The target is a stress-response A/B barrel domain-containing protein from Rhodobacterales.

Target sequence: MILHCVFCNIAPSTADKALADLFDGLSALCDTLNGALSFEAGPNRDFEAKSPDHGHGFIIRFADAAALEEYANDPRHIELGGQLCSLCSGGADGIIVYDLEV

Starting minibinder: MEELIEELLEEVRELPELNLPPGAELTITVRGYTFTAVRSENMPLYFAYAKVEDEEGEEYLLAAFYDVANDSLFVLLFDKGGRESPYRR

Co-folded model of the target and the binder:
Amino acid sequence: MILHCVFCNIAPSTADKALADLFDGLSALCDTLNGALSFEAGPNRDFEAKSPDHGHGFIIRFADAAALEEYANDPRHIELGGQLCSLCSGGADGIIVYDLEV
Amino acid sequence: MEELIEELLEEVRELPELNLPPGAELTITVRGYTFTAVRSENMPLYFAYAKVEDEEGEEYLLAAFYDVANDSLFVLLFDKGGRESPYRR
Repeated sequence: MILHCVFCNIAPSTADKALADLFDGLSALCDTLNGALSFEAGPNRDFEAKSPDHGHGFIIRFADAAALEEYANDPRHIELGGQLCSLCSGGADGIIVYDLEV
Repeated sequence: MEELIEELLEEVRELPELNLPPGAELTITVRGYTFTAVRSENMPLYFAYAKVEDEEGEEYLLAAFYDVANDSLFVLLFDKGGRESPYRR
């Protein structure tokens, strides 16, 4: 099982609705993929003050690495990934990814 | 792969000139590869993607983007494992 964890430096200029629509789009994509078992997203509360630059994120639970590969190569994910970059300070540099095997 | 990316970005930068409706798709050919070009459904973002090979024969999914609102061109490469590799000019 893989936890695909994505943390984002959302630009101050990004409208709340644009971010919500993006996360809704990712959730809808996951609903269509059998190997994408759950989608959860929200603000980073950063209770220990360790990650001030990554104010939002999401976690997708995948059945295995093949499920993650299917998601990553889906044309809908390509569009959503580009949209995420457009909403981030520094584009792709504002995004951190952890793939945890659990 | 640099020349492919440069030519692709030139093509993608011109896509707004076509006045495509949101969600529209078309095909473009760059250096022998056939790309799917798309206008995003919900923002002024244009992109084109295709499977390509590097000089060693490794396969990538190459996607080039033009973000009209920010006047920004950028590229994402996805390897066989689906890992994103940012590629910048």

All structures and effects described here are predictions from models, and none has been checked by experiment.

The first design made S40K, Y49V and G81N in the starting binder, our initial template, and was predicted to be strongly deleterious. S40 had hydrogen-bonded to the target's E79 and Q83, Y49 had rested against its P75 and I78, and G81 had only grazed its E69. A long lysine may be unable to reproduce serine's short-range bonds, but the complex could not be modelled reliably, and no single mutation can be blamed.

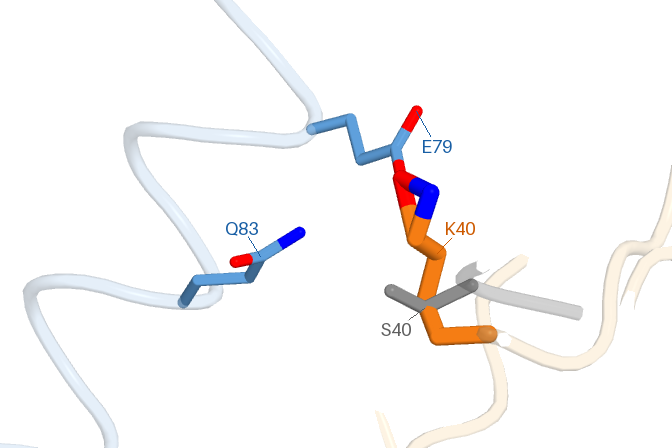
S40K beside E79 and Q83, with the old side chain in gray, the new one in orange and target residues in blue. In every panel, a dashed line is a polar contact in that particular model; the discussion ignores those that don't recur across predictions.

L76V with R88E was expected to hurt. In the template, L76 lay against target C85 and R88 formed a salt bridge with target D93. Valine has less reach than leucine, and glutamate would present a negative charge to another negative charge. Either could explain why the binder's placement became uncertain.

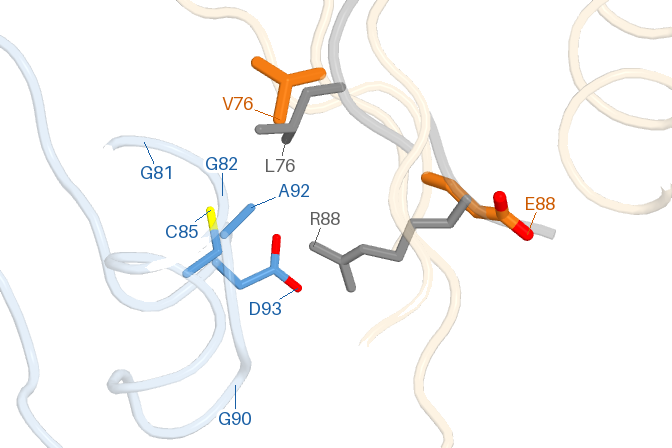
L76V and R88E, with target residues including C85 and D93.

The pair E41H and P86F was predicted to be neutral, so the template stayed. H41 lost the backbone hydrogen bond to target E79, while F86 kept proline's contact with target A92 and also reached G91. The binder shifted, gaining packing against the target's E79 and S86 but losing some against its N73 and I78. These changes may have cancelled out.

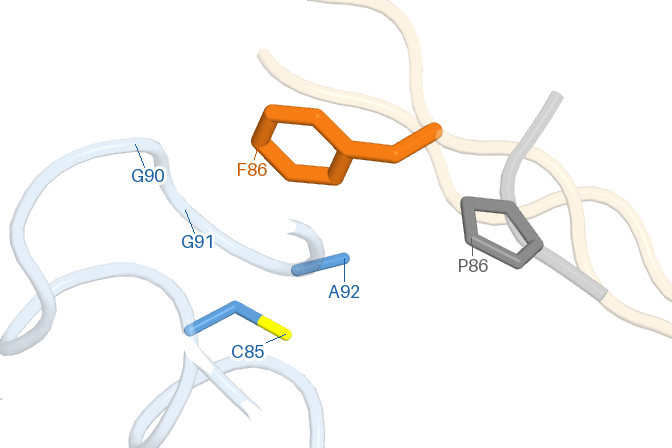
P86F near target C85, G90, G91 and A92.

With F65S and F78N, the modelled interface deteriorated. F65 had covered target I78 and G82, whereas F78 only brushed the target's A72, N73, H77 and I78. A helical glycine leaves a flat patch that suits an aromatic ring, and serine would probably leave it bare, although no dependable complex emerged to show this.

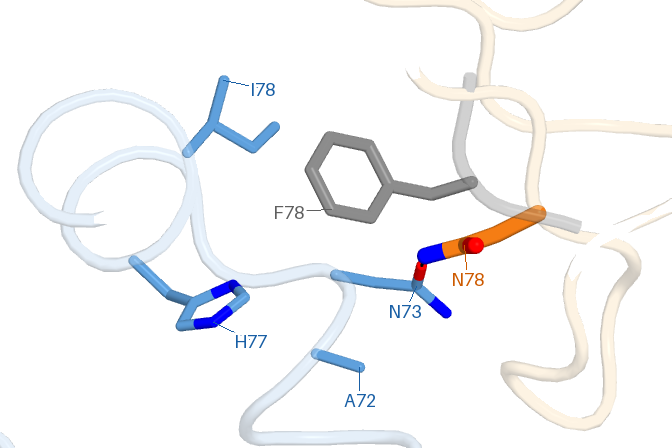
F78N facing target A72, N73, H77 and I78.

Combining L45S and F65Q was expected to hurt badly. The mutations put polar groups where L45 had leaned on target Q83 and F65 on target I78 and G82, and the binder no longer had a clear docking position. Stripping hydrophobic surface from these two strands is a plausible cause.

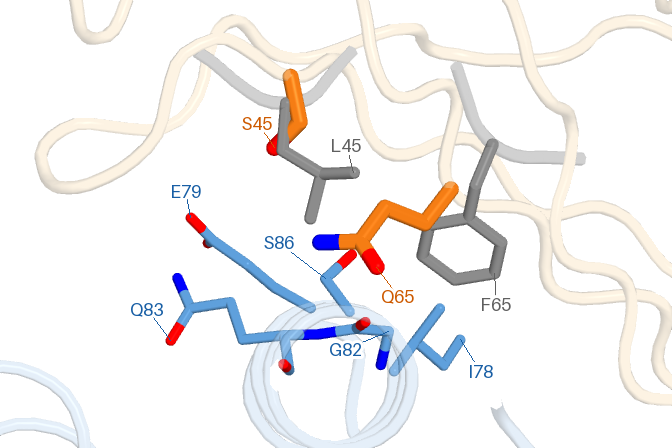
F65Q and L45S overlaid on the template's pose, with target I78, G82 and Q83.

F74S and E84Y together were predicted to be deleterious. F74 had sat over target G82 and C85, while E84 made only glancing contact with target C85 and A92. The new complex was too uncertain to interpret, but a ring added at the edge apparently could not make up for one removed from the middle.

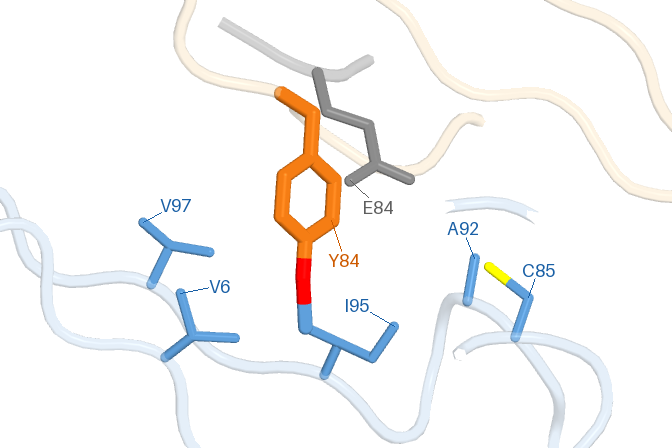
E84Y among target V6, C85, A92, I95 and V97.

With F74T, P86Y and R88N, the modelled interface deteriorated sharply. This design gave up the ring over target G82 and C85, the proline against target A92 and the charge paired with target D93. No reliable arrangement remained. Since an aromatic residue at 86 had been tolerated earlier, the other two mutations are the likelier culprits.

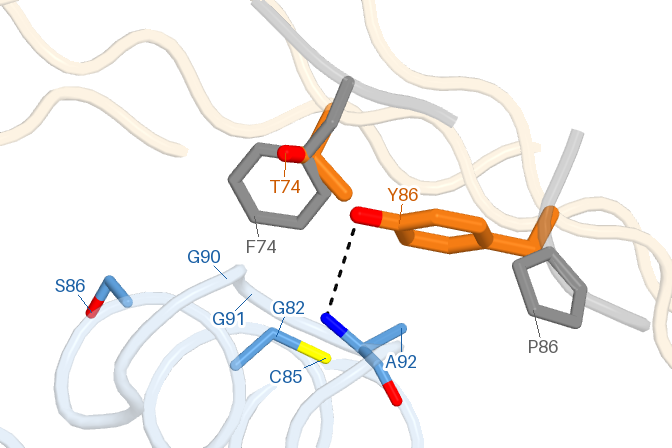
F74T and P86Y, with target residues including G82, C85 and A92.

A50G with R88Y was predicted to be beneficial, and this design became the template. Position 50 had no persistent target contact before or after, and Y88 gave up the salt bridge to target D93 without replacing it. Elsewhere, binder N70 gained a hydrogen bond to the backbone of target S86. The contacts at the mutated positions do not explain the gain.

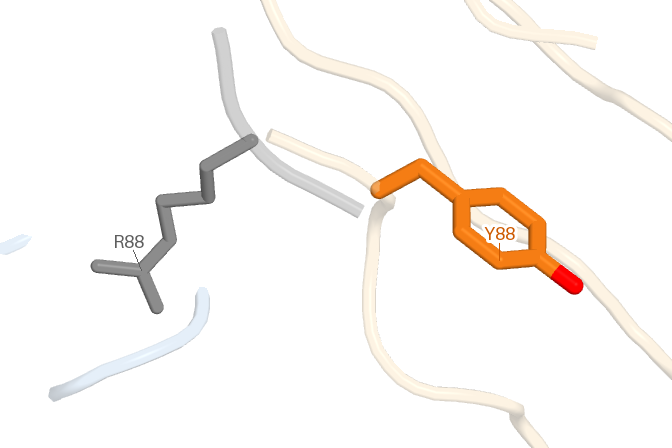
R88Y, with the old binder overlaid on the new pose.

On this template, Y49N and E84M were expected to hurt. N49 lost tyrosine's packing against target P75 and I78, and position 84 stayed out of steady contact. Binder F47 also let go of target I78 and L45 of target G82, while F78 traded target H77 for I78. Looser packing along this target helix may account for the result.

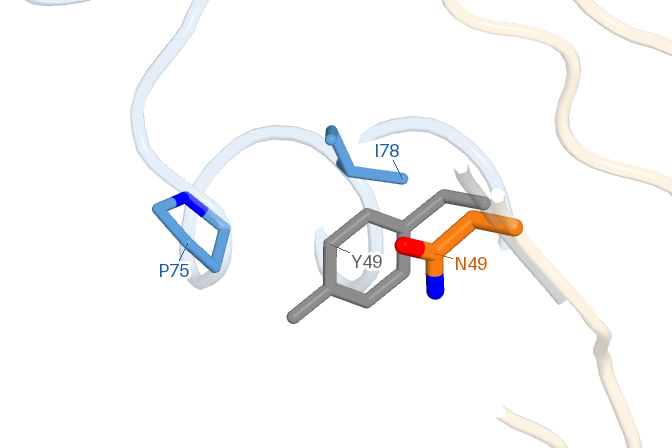
Y49N next to target P75 and I78.

After E14S, E84M and Y88R, the modelled interface improved, and all three were carried forward. The restored arginine regained its salt bridge to target D93, M84 lightly touched target G81, C85 and I95, and position 14 remained off the interface. Binder F78, K80 and P86 picked up contacts with target I78, N73 and A92 respectively, while binder L45, L61 and D67 lost interactions. The charge pair is an appealing explanation, but it was not tested alone.

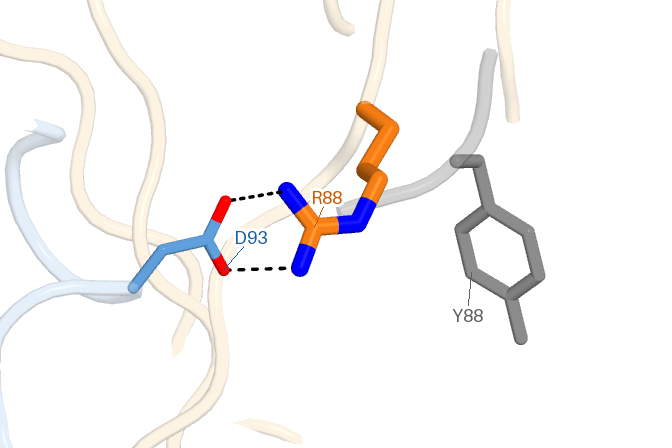
Y88R and target D93, with the old binder overlaid on the new pose.

Introducing F65S, F74S and L76S was predicted to be highly deleterious. The original side chains formed a hydrophobic patch across target I78, G82 and C85. Serines are probably too small and polar to cover that surface, consistent with the lack of a well-defined complex.

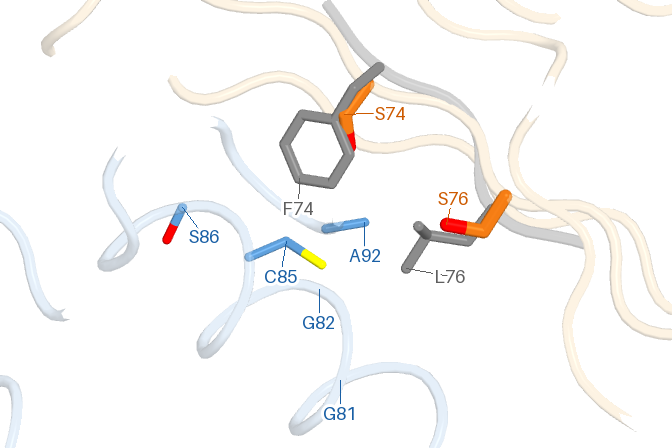
F74S and L76S overlaid on the template's pose, near target G82 and C85.

T27R with Y49N was expected to hurt considerably. T27 had no lasting contact with the target, while Y49 still lay against its P75 and I78. The binder could not be placed with confidence, leaving it unclear whether the missing ring, an indirect effect of the arginine or their combination was responsible.

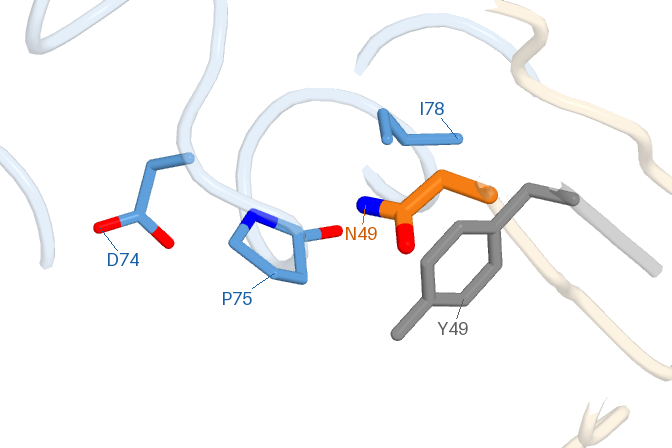
Y49N overlaid on the template's pose, beside target D74, P75 and I78.

With Y49W, K80L and R88A, the modelled interface deteriorated severely. W49 preserved the packing against target P75 and I78, but two binder loops lost polar contacts. L80 merely skimmed target E69 and N73, without the earlier backbone hydrogen bond to N73, and A88 could not pair with target D93. Those losses may have outweighed the hydrogen bond that binder D67 regained with target S86.

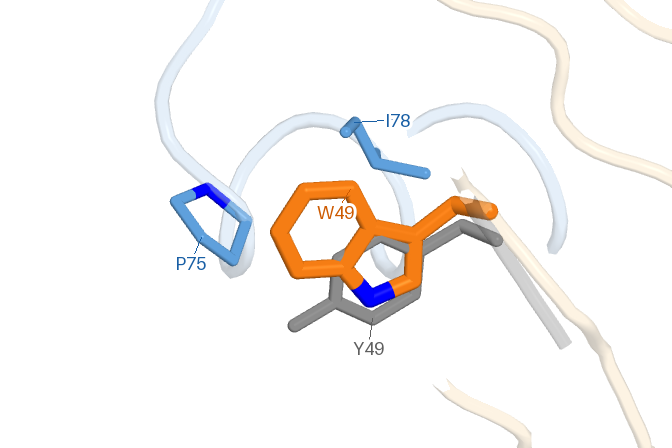
Y49W against target P75 and I78.

L18E with Y49N was expected to help, and both entered the template. Position 18, in the binder's helix, made no steady target contact in either form. N49 kept a contact with target I78 but not P75, binder S40 added packing against target E79, and binder G82 gained a backbone hydrogen bond to target N73. Tyrosine was therefore dispensable here, and the outcome of Y49N seems to depend on the surrounding sequence.

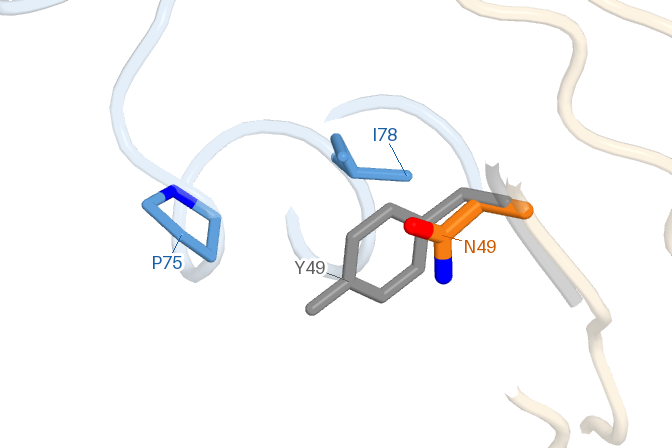
Y49N with target P75 and I78.

The combination of L45W, F78T and G81K was predicted to be strongly deleterious. L45 had nestled against target G82 and Q83, F78 had rested on target I78, and the binder's loop residue G81 had just grazed target E69, A72 and N73. Tryptophan may crowd the target helix while threonine covers too little of it, and lysine could restrict the loop. Without a trustworthy complex, these remain guesses.

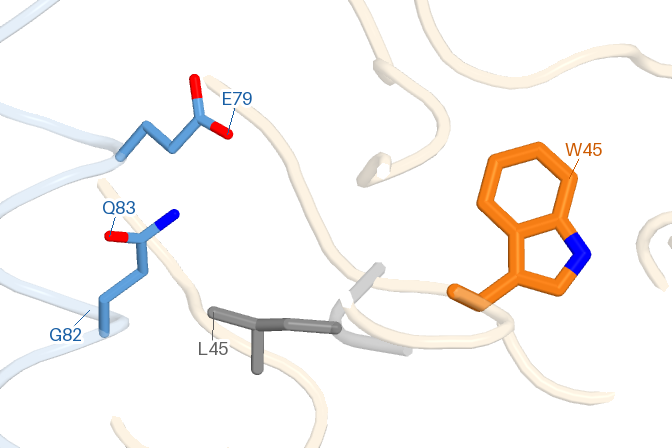
L45W overlaid on the template's pose, near target E79, G82 and Q83.

M43Y, L45A and R88E were expected to hurt substantially. Both M43 and L45 had leaned on target Q83, with L45 also covering target G82, and R88 had paired with target D93. Alanine would shrink the hydrophobic contact and glutamate would turn attraction into repulsion, either of which might explain why the binder found no settled position.

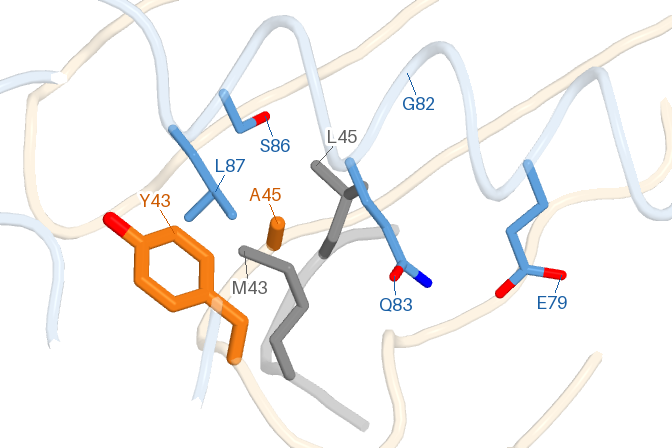
M43Y and L45A, with target residues including G82, Q83 and S86.

When E41D was paired with L76D, the modelled interface deteriorated steeply. E41 had bonded to target E79 through its backbone, something aspartate could in principle still do. L76D looks more disruptive, since burying a charge where leucine met target C85 would be costly. The docking was too ambiguous to confirm this.

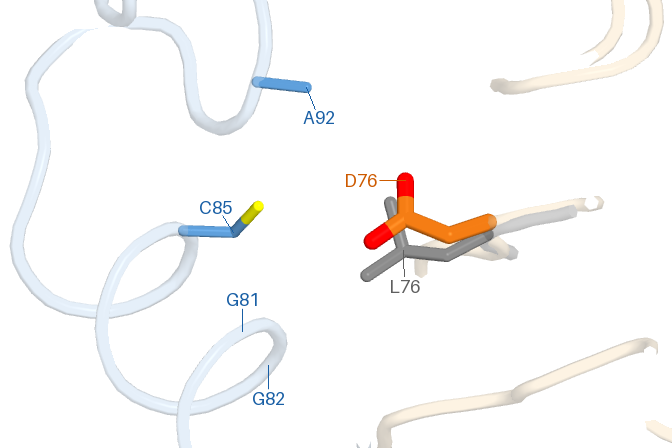
L76D overlaid on the template's pose, facing target G81, G82, C85 and A92.

F74Q with D79R was predicted to be highly deleterious. Both positions lie on the same strand, but F74 had covered target G82 and C85, while D79 hardly reached target N73. As with serine and threonine at 74, no convincing complex formed, which points to the loss of the ring without isolating it.

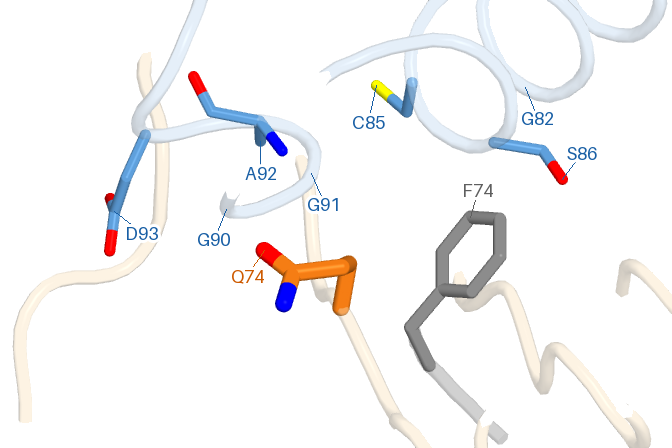
F74Q, with target residues including G82, C85 and S86.

E41F and R88I were expected to hurt greatly. Two charged loop residues became hydrophobic: E41, whose backbone had bonded to target E79, and R88, the partner of target D93. Isoleucine cannot form that salt bridge, but an earlier design had managed without it, so F41 may have contributed. The binder's orientation was left unresolved.

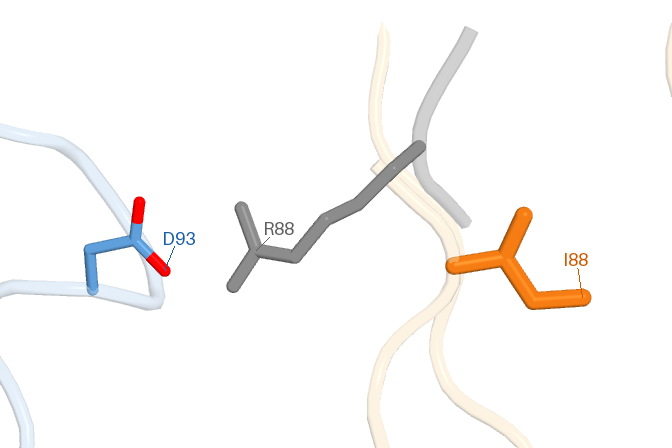
R88I near target D93.

The best design overall was the template reached with L18E and Y49N: MEELIEELLEEVRSLPEENLPPGAELTITVRGYTFTAVRSENMPLYFANGKVEDEEGEEYLLAAFYDVANDSLFVLLFDKGGRMSPYRR

It differed from the starting binder by E14S, L18E, Y49N, A50G and E84M. Its interface was modelled with confidence and was predicted to be much better than the original, even though the main hydrophobic residues were unchanged and several of the mutations made no steady contact with the target.

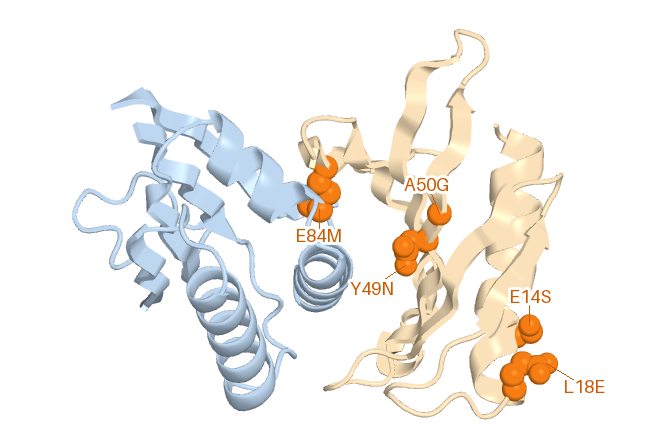
The final complex, with the target in pale blue, the binder in pale orange and side chains that differ from the start as orange spheres.

For this target, the predictions favor a hydrophobic sheet laid along the helix bearing I78, G82, Q83 and C85. On the binder, that means aromatic rings at F47, F65, F74 and F78, with leucines at 45, 61 and 76. Polar contacts surround this patch: a small hydrogen-bonding side chain at S40 for target E79 and Q83, backbone bonds from binder E41 to target E79 and from binder K80 and G82 to target N73, and an arginine at 88 for target D93, although one improved design did without that salt bridge. Position 86 tolerated proline or phenylalanine, and position 49 took tyrosine or, in one context, asparagine. Because mutations always came in groups, individual effects are inferred, but the predictions argue against small or polar residues at 45, 65, 74 and 78, a shorter or charged side chain at 76, and a negative charge opposite target D93.